# Editing an antibody Fv against a bacterial DUF2188 protein

The starting design is an antibody Fv facing a bacterial DUF2188 domain-containing protein. All structures and binding outcomes here come from prediction, not experiment.

Target: MAKKTSSSKGNTRHVVPHSDGWANKKGGAERASSVYSTKREAEAAAREQSKREGSELVVHGQNGQIQRKDSHGNDPRNIKG

Starting design: VH: QVQLVQSGAEVKKPGSSVKVSCKASGGSLSDQAVSWVRQAPGQGLEWMGWIIPIFGITNYAQKFQGRVIITADESSNTAYMELNSLKSEDTAVYYCAKPAPPKSRSYYLEEIGGFAIWGQGTMVTVSS VL: DIVLTQTPLSLPVSLGDQASISCRSSQSLVDDYGDTLLHWYLQKPGQSPKLLIYKVSNRFSGVPDRFSGSGSGTDFTLKISRVEAEDLGVYFCSQDVSGPPFTFGAGTKLELK

Structure prediction before any mutation:
């Protein structure tokens, strides 16, 4: 029997540059979940979805750099009352 | 600390192609962009494109669209830049570069802007 | 494309001098989050560029405090309070607020008189 290699990655939701603006994209996915003309719209959508999924939100800049991360329910320091 | 080590210098004829490698050590290339920047002799810096290795998403300067192919191989922790249909004006030092990793294990991400980590450069000479 | 215009292109100095380098942008470099994405690099002869200042005024790790950056909107300045021999080389400003392409200034060569 073939042994499945344990190479799972974190459950992540990304905001990345896209030719039509900014993409809301699940980590490892080939297709964007949604695309918006502005980063604010893409980030808002991605943040809402990452909260429902319990995924980590990763927001990229125009140069591909990671600008923000938010672990939502997986990080007790992220919850303030 | 992440270090970027590039392949050696190349001498090419016009019309041929070159593929430069950029191997990371001390950390994974993973979800941050790796950019390629070139510098012709005695000239300034020219950004060519980037790749986010985990997604394979690329973004190219219009000037290089159709001639440049940037790829990454996560298993070897290496990014590649291939430039086709070489001309004498493509003679340059080619750099790979990336941002520093974000500083945080917590909810806070401390972004380090700009290109903090550079490869040593690869001289590509295009001559007949 | 955003054009970054550096002045002067050549800056002859004596060791111990104060040096000032200007970078003017054709457009605002302020992103949607209020950050100004203007960075400074030093390239010494035969070496790769090295990051000095990110986001206008933040010194990168290991950069001496004689380097300072300032500016807003479209006008930016890098200052060296007392030039040392190790500071000689070419200084570039860069932006990554708008792309592709992300762009660099043409460079300012800091050299001995």
């Amino acid at each position: 029997m073939a042994k499945k290699t344990s190479s799972s990655k974190g459950n992540t939701r990304h905001v990345v540059p896209h030719s039509d603006g900014w993409a809301n994209k699940k980590g490892g996915a080939e297709r964007a979940s949604s695309v918006y003309s502005t980063k604010r719209e893409a980030e808002a959508a991605a943040r809402e979805q990452s909260k429902r999924e319990g995924s980590e939100l990763v927001v990229h800049g125009q140069n591909g750099q990671i600008q923000r991360k938010d672990s939502h329910g997986n990080d007790p320091r992220n919850i303030k009352g | 600390q992440v270090q970027l080590v590039q392949s050696g210098a190349e001498v090419k004829k016009p019309g041929s192609s070159v593929k430069v490698s950029c191997k990371a050590s001390g950390g994974s290339l993973s979800d941050q962009a790796v950019s390629w920047v070139r510098q012709a002799p005695g000239q300034g810096l020219e950004w060519m494109g980037w790749i986010i290795p985990i997604f394979g998403i690329t973004n190219y300067a219009q000037k290089f669209q159709g001639r440049v192919i940037i790829t990454a191989d996560e298993s070897s922790n290496t990014a590649y830049m291939e430039l086709n249909s070489l001309k004498s004006e493509d003679t340059a030092v080619y750099y790979c570069a990336k941002p520093a990793p974000p500083k945080s294990r917590s909810y806070y991400l401390e972004e380090i802007g700009g290109f903090a980590i550079w490869g040593q450069g690869t001289m590509v000479t295009v001559s007949s | 494309d955003i054009v970054l215009t550096q002045t002067p292109l050549s800056l002859p100095v004596s060791l111990g001098d104060q040096a000032s380098i200007s970078c003017r942008s054709s457009q605002s470099l302020v992103d949607d989050y209020g950050d100004t994405l203007l960075h400074w690099y030093l390239q010494k002869p035969g070496q790769s560029p090295k990051l000095l200042i990110y986001k206008v005024s933040n010194r990168f790790s290991g950069v001496p405090d004689r380097f300072s950056g300032s500016g807003s909107g479209t006008d930016f300045t890098l200052k060296i309070s007392r030039v040392e021999a190790e500071d000689l080389g070419v200084y570039f400003c860069s932006q990554d607020v708008s792309g592709p392409p992300f762009t660099f200034g043409a460079g300012t060569k800091l050299e001995l008189k």

Residues are numbered sequentially along each chain, not by an antibody scheme. In the starting pose, heavy-chain CDR-H2 lies across the target's strand residues His14, Val16 and Lys25. Heavy-chain Ala33, Trp50 and Pro99 join light-chain Asp96 and Phe102 around the target's Gln62–Ile66 loop, while light-chain Tyr33 reaches the target's Glu43 and Arg68.

## Variant 1

When light-chain aspartate 31 to tyrosine and aspartate 96 to serine are introduced, predicted binding weakens. Light-chain Asp96 had hydrogen-bonded to the target's Asn63, whereas Asp31 only grazed its Gln67. Losing that bond may matter, but the variant has no reliable pose to examine. The starting design stays.

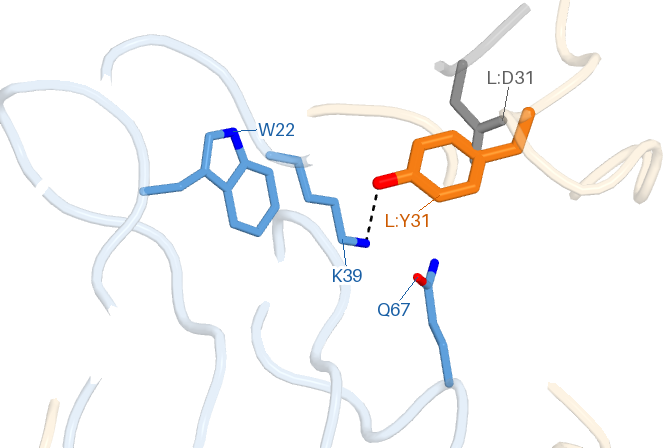
Light-chain aspartate 31 to tyrosine near the target's Trp22, Lys39 and Gln67, with the old side chain gray, the new one orange and target residues blue. Each close-up shows one of several predicted models, with close polar atoms joined by dashes; only those that persist from model to model count as bonds in the text.

## Variant 2

With heavy-chain proline 99 to lysine and light-chain glycine 99 to lysine, the binder is predicted to bind about as before. The heavy-chain lysine keeps proline's contact with the target's Gln65 and adds a hydrogen bond to its Ile66 backbone; the light-chain lysine only skims its Gln62. The pose shifts and heavy-chain Trp50 loses a hydrogen bond, so gains and losses may cancel. Neither edit is kept.

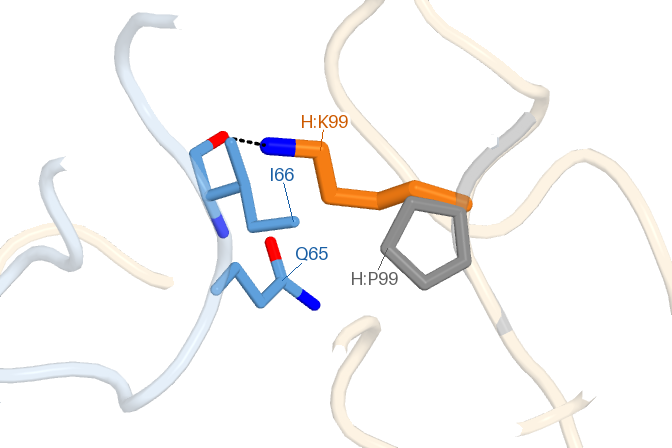
Heavy-chain proline 99 to lysine beside the target's Gln65 and Ile66, with the old binder laid onto the new pose.

## Variant 3

As a result of heavy-chain tryptophan 50 to leucine, heavy-chain phenylalanine 55 to threonine and light-chain aspartate 96 to tyrosine, predicted affinity falls sharply. The two heavy-chain rings had covered the target's Pro17, Asn63 and His14–Val16 patch, and the aspartate had bonded to its Asn63. No dependable pose emerges, and the blame cannot be divided. All three edits are discarded.

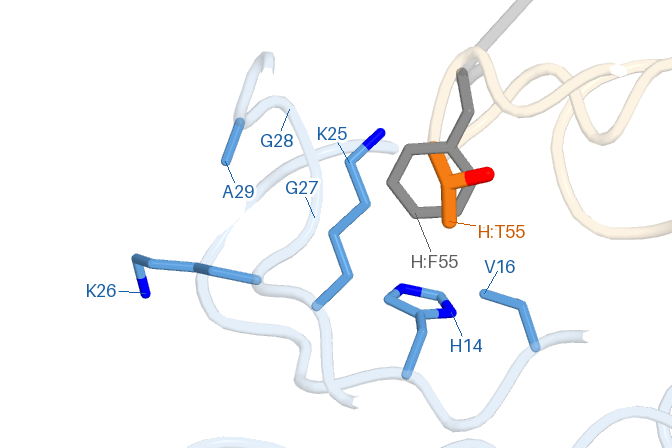
Heavy-chain phenylalanine 55 to threonine near the target's His14, Val16 and Lys25.

## Variant 4

The expected effect of heavy-chain glutamate 111 to tyrosine on affinity is beneficial. This CDR-H3 glutamate only brushed the target's Gln65–Gln67 stretch. Tyrosine rests against the target's Ile66, Gln67 and Lys69, and heavy-chain Leu109 gains a backbone hydrogen bond with that lysine. A broad ring probably covers these side chains better than a carboxylate, which is costly to strip of water. This becomes the best design so far.

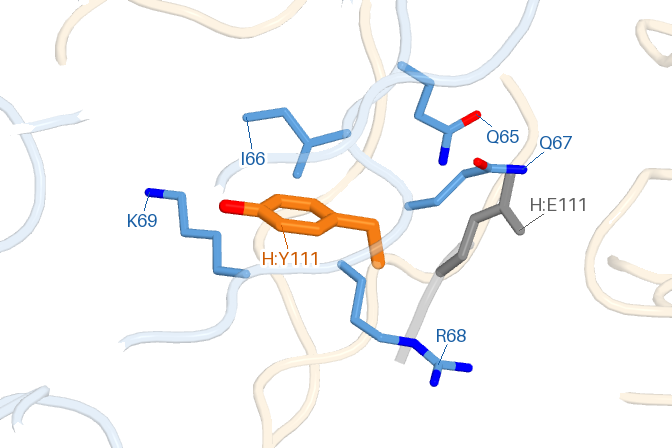
Heavy-chain glutamate 111 to tyrosine beside the target's Ile66, Gln67 and Lys69.

## Variant 5

When heavy-chain glycine 114 to serine is introduced, modelled binding weakens. Glycine lay at the fringe of the target's Gln65, and serine adds a hydrogen bond to its Asn63. However, heavy-chain Tyr111 leaves the target's Gln67 and heavy-chain Ile52 leaves its Val16. CDR-H3 may need glycine's small size or flexibility here. Glycine stays.

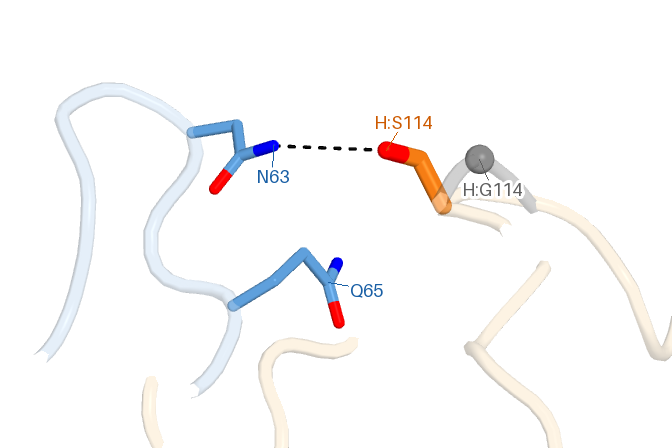
Heavy-chain glycine 114 to serine near the target's Asn63 and Gln65.

## Variant 6

Carrying light-chain tyrosine 33 to asparagine, the binder is predicted to bind more readily. Tyrosine hydrogen-bonded to the target's Glu43 and leaned on its Gln67 and Arg68. Asparagine keeps the Gln67 contact and hydrogen-bonds to Arg68, while neighbouring light-chain Asp32 gains a bond to Gln67. CDR-L1 may thus fit this strand better, although heavy-chain Leu109 loses its backbone bond. The edit is carried forward.

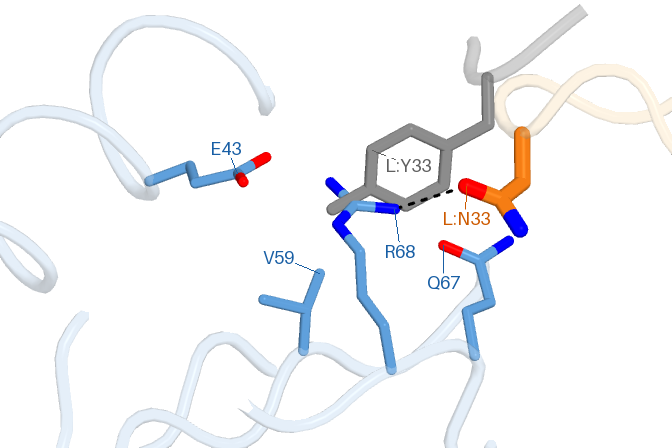
Light-chain tyrosine 33 to asparagine near the target's Glu43, Gln67 and Arg68.

## Variant 7

Heavy-chain tyrosine 111 to glutamate, light-chain asparagine 33 to aspartate and light-chain glycine 99 to serine together cost predicted affinity. The pose shifts, and the glutamate bonds to the target's Gln65 but gives up tyrosine's contacts with Ile66, Arg68 and Lys69. The aspartate forms salt bridges with the target's Lys39 and Arg68, yet sits near its like-charged Glu43. The serine remains peripheral. Losing the ring plausibly contributes, given variant 4. None is kept.

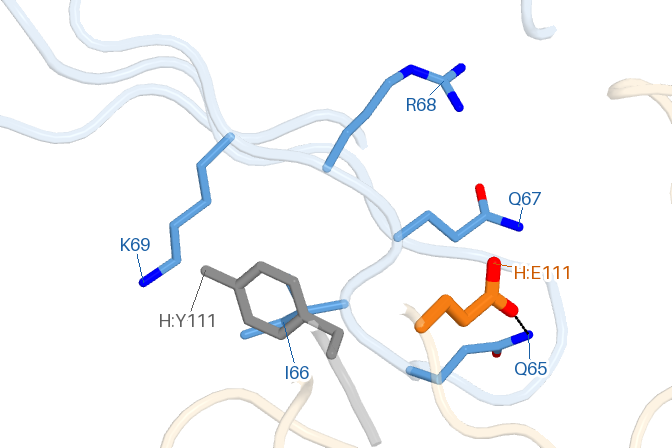
Heavy-chain tyrosine 111 to glutamate along the target's Gln65–Lys69 stretch.

## Variant 8

The computed effect of heavy-chain phenylalanine 55 to leucine with light-chain phenylalanine 102 to tyrosine is beneficial. Leucine retains the ring's contacts with the target's His14, Val16 and Lys25, and its backbone now bonds to Lys25. Heavy-chain Ile54 also gains a backbone bond with the target's Gly28, suggesting that CDR-H2 settles closer. The tyrosine, still against the target's Asn63, adds hydrogen bonds to that residue's backbone and to Gln65. Both edits are kept, their separate shares unknown.

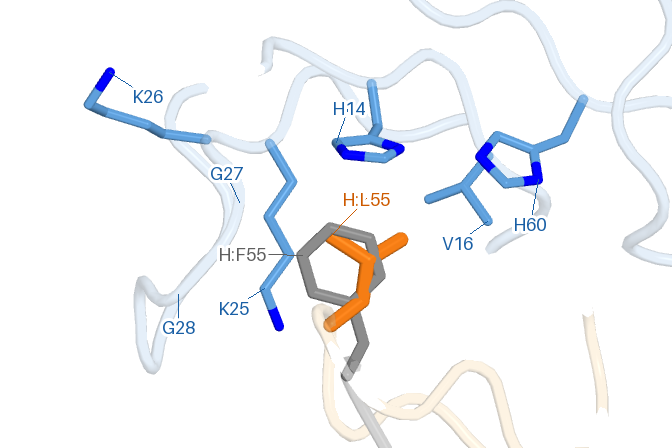
Heavy-chain phenylalanine 55 to leucine against the target's His14, Val16 and Lys25.

## Variant 9

When heavy-chain phenylalanine 115 to isoleucine and light-chain tyrosine 102 to glycine are introduced, predicted binding is essentially unchanged. Either residue at heavy-chain 115 only grazes the target's Gln65, while glycine forfeits tyrosine's bonds to its Asn63 and Gln65. A new bond from the heavy-chain Gly114 backbone to Gln65 may help compensate. The best design so far stands.

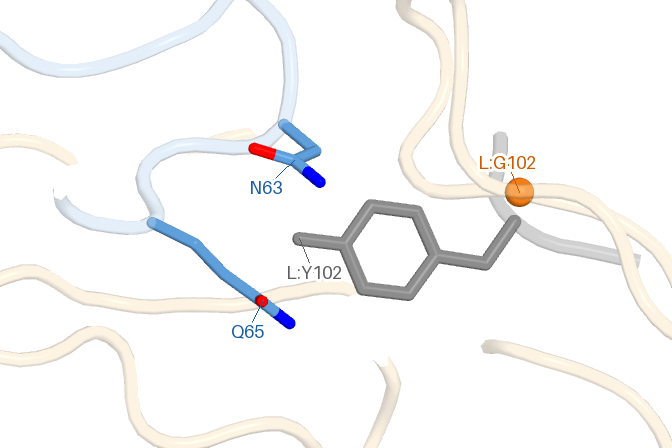
Light-chain tyrosine 102 to glycine near the target's Asn63 and Gln65.

## Variant 10

With heavy-chain aspartate 31 to tyrosine, heavy-chain tyrosine 107 to aspartate and light-chain asparagine 33 to proline, the binder is predicted to bind far less readily. The new tyrosine reaches the target's Thr12 and His14 but sacrifices a salt bridge with its Lys69. Proline cannot donate a hydrogen bond and loses the one to the target's Arg68. Heavy-chain 107 remains marginal. The lost polar pairings are plausible causes, though none is isolated. All three edits are dropped.

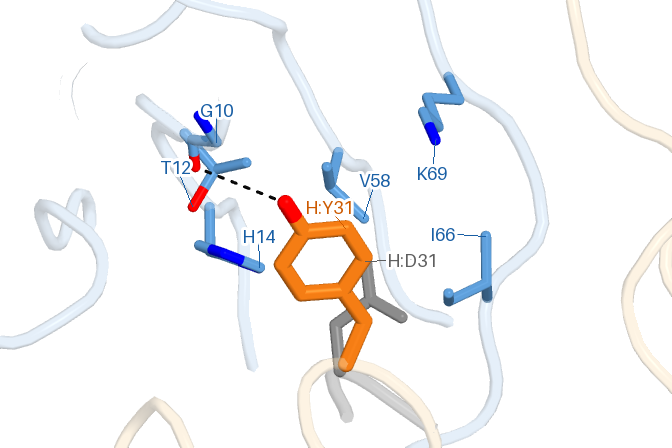
Heavy-chain aspartate 31 to tyrosine near the target's Thr12, His14, Ile66 and Lys69.

## Variant 11

As a result of heavy-chain isoleucine 57 to valine and light-chain serine 98 to glycine, predicted affinity rises. Valine preserves the nonpolar contact with the target's Val16. Glycine edges up to the target's Gln62 and Asn63, where serine had no steady contact, and light-chain Asp96 regains its hydrogen bond to Asn63, though light-chain Tyr102 loses its bond to Gln65. CDR-L3 may fit more easily, but either edit could be responsible. Both are carried forward.

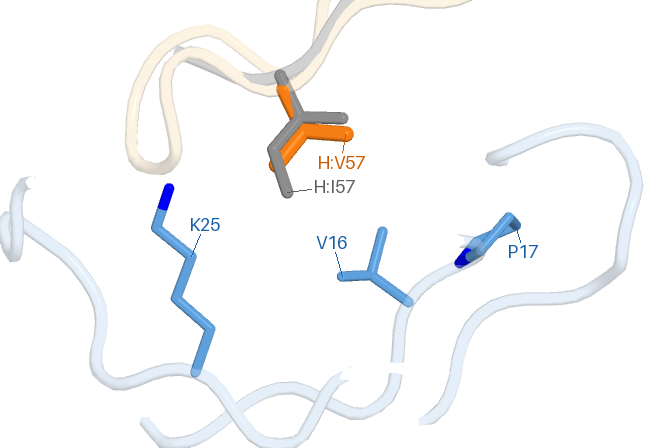
Heavy-chain isoleucine 57 to valine near the target's Val16, Pro17 and Lys25.

## Variant 12

Taken together, heavy-chain tyrosine 108 to proline, light-chain aspartate 31 to asparagine and light-chain proline 100 to threonine have a beneficial expected effect. Heavy-chain 108 and light-chain 100 lack steady contacts before and after, and light-chain 31 loses its hydrogen bond to the target's Gln67. The gain appears indirect: heavy-chain Tyr107 now bonds to the target's Glu56 and rests on its Lys69 and Asp75. The adjacent proline may shape CDR-H3 for this, but is not tested alone. All three edits are kept.

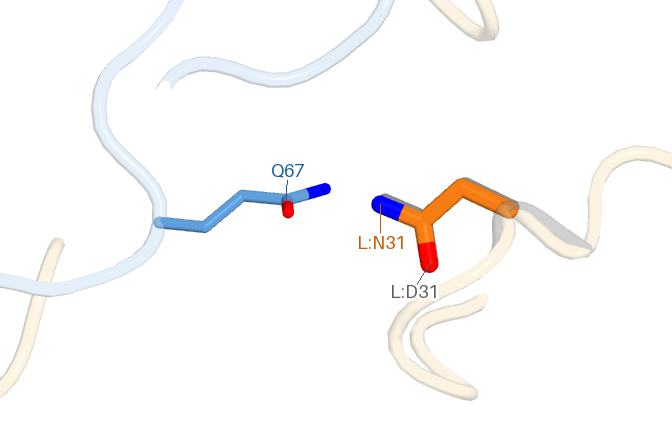
Light-chain aspartate 31 to asparagine near the target's Gln67, with the old binder laid onto the new pose.

## Variant 13

When heavy-chain serine 104 to proline and tyrosine 111 to arginine are introduced, modelled binding weakens. Heavy-chain 104 has no steady contact either way, and arginine loses tyrosine's hold on the target's Ile66 and Gln67. The pose shifts, breaking the bonds from heavy-chain Tyr107 to Glu56 and light-chain Asp96 to Asn63. A positive charge may suit the target's Arg68–Lys69 region poorly, or proline may distort the loop. Neither is kept.

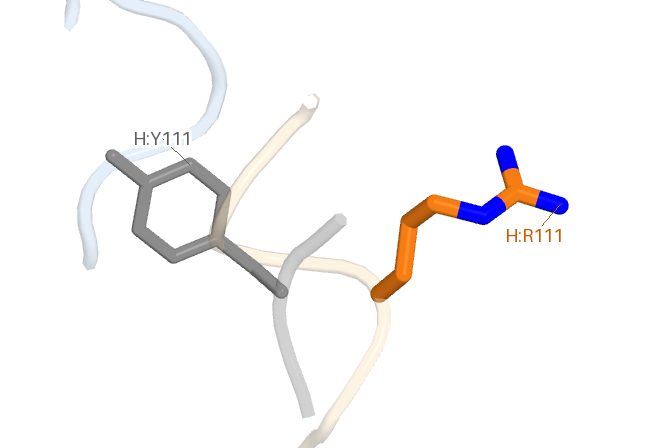
Heavy-chain tyrosine 111 to arginine, with the old binder laid onto the new pose and no target residue close enough to draw.

## Variant 14

With light-chain tyrosine 102 to phenylalanine, the binder is expected to bind as before. The ring still lies against the target's Asn63, although both its own hydrogen bond and light-chain Asp96's side-chain bond to that residue disappear. The hydroxyl seems dispensable here, which suggests that heavy-chain Leu55 mattered more in variant 8. Tyrosine stays.

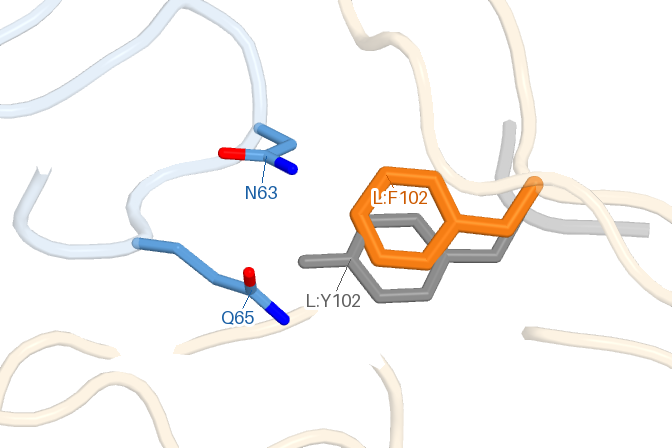
Light-chain tyrosine 102 to phenylalanine beside the target's Asn63 and Gln65.

## Variant 15

As a result of heavy-chain serine 30 to lysine, predicted affinity is neither gained nor lost. Neither side chain makes a lasting contact with the target, so the added charge probably stays in solvent. Serine is retained.

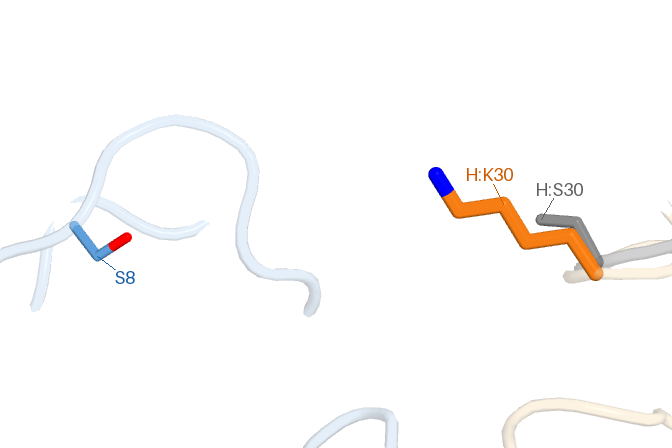
Heavy-chain serine 30 to lysine near the target's Ser8.

## Variant 16

Light-chain asparagine 33 to phenylalanine has no expected effect on affinity. Asparagine by now only rests on the target's Gln67, and phenylalanine covers both Gln67 and Arg68. A ring is evidently tolerated, so bulk alone is unlikely to explain variant 6. Asparagine stays.

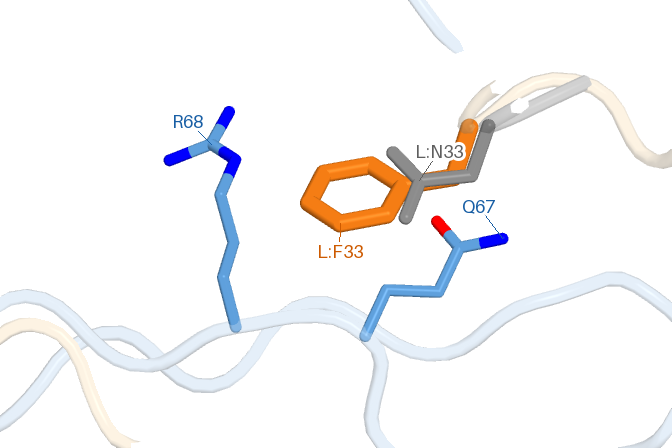
Light-chain asparagine 33 to phenylalanine beside the target's Gln67 and Arg68.

## Variant 17

When heavy-chain valine 57 to threonine is introduced, computed binding is essentially unchanged. Threonine has valine's shape with a hydroxyl replacing one methyl, and it touches the target's Val16 more lightly. That contact probably contributes little. Valine is retained.

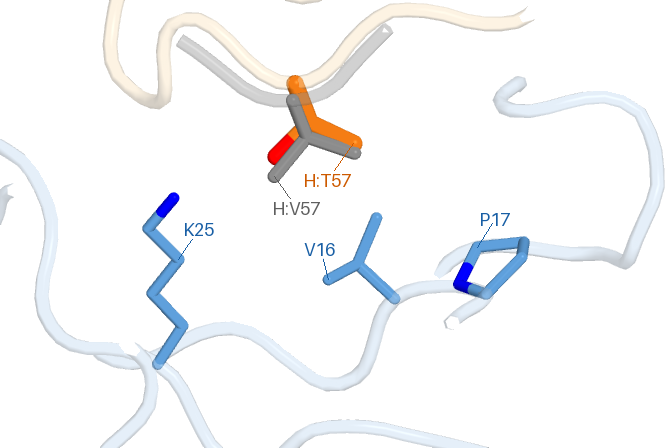
Heavy-chain valine 57 to threonine near the target's Val16, Pro17 and Lys25.

## Variant 18

Carrying light-chain glycine 98 to asparagine, the binder is predicted to bind about as readily as before. Glycine skimmed the target's Gln62 and Asn63, and asparagine skims only Gln62. This position does not appear to require glycine, and the edit is not adopted.

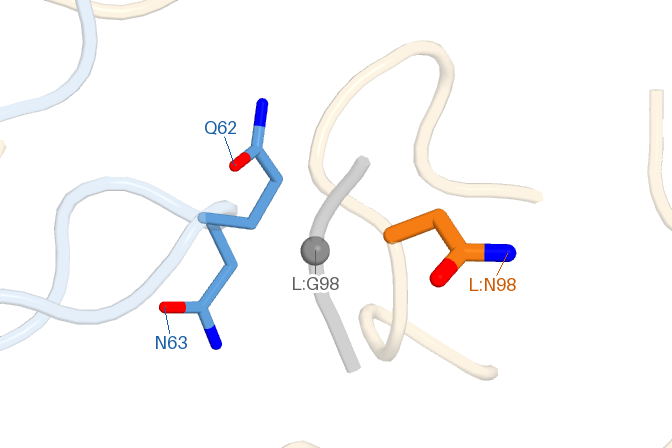
Light-chain glycine 98 to asparagine near the target's Gln62 and Asn63.

## The final design

The best design overall is variant 12, predicted to bind far better than the start, with a confidently modelled interface. It carries heavy-chain Leu55, Val57, Pro108 and Tyr111, and light-chain Asn31, Asn33, Gly98, Thr100 and Tyr102.

Final design: VH: QVQLVQSGAEVKKPGSSVKVSCKASGGSLSDQAVSWVRQAPGQGLEWMGWIIPILGVTNYAQKFQGRVIITADESSNTAYMELNSLKSEDTAVYYCAKPAPPKSRSYPLEYIGGFAIWGQGTMVTVSS VL: DIVLTQTPLSLPVSLGDQASISCRSSQSLVNDNGDTLLHWYLQKPGQSPKLLIYKVSNRFSGVPDRFSGSGSGTDFTLKISRVEAEDLGVYFCSQDVGGTPYTFGAGTKLELK

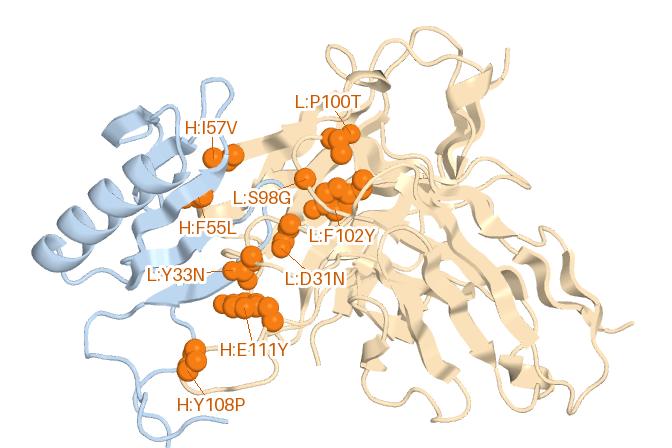
The whole final complex, with the target pale blue, the binder pale orange and side chains that differ from the start as orange spheres.

## What this target wants

The predictions favor a binder that surrounds the target's Asn63 loop and covers the strand beyond it. Heavy-chain Trp50 and light-chain Asp96 hydrogen-bond to Asn63, while heavy-chain Tyr111 lays a ring on the target's Ile66 and Gln67. That tyrosine and light-chain Asn33, also against Gln67, are the only edits that help on their own.

On the target's His14–Val16–Lys25 patch, the models favor a hydrophobic side chain such as heavy-chain Leu55, supported by CDR-H2 backbone bonds. Heavy-chain Asp31 and light-chain Asp32 supply carboxylates for the target's Lys69 and Lys39, respectively, and heavy-chain Tyr107 reaches its Glu56. Heavy-chain 30 and 57 and light-chain 98 and 102 tolerate some change.

The predictions disfavor serine at heavy-chain 114 and, judging partly from combined edits, a charged side chain at heavy-chain 111. Combinations that replace light-chain Asp96, heavy-chain Trp50 or heavy-chain Asp31, or put aspartate or proline at light-chain 33, also fare poorly. A new hydrogen bond or salt bridge is not enough in these models when the surrounding contacts are lost.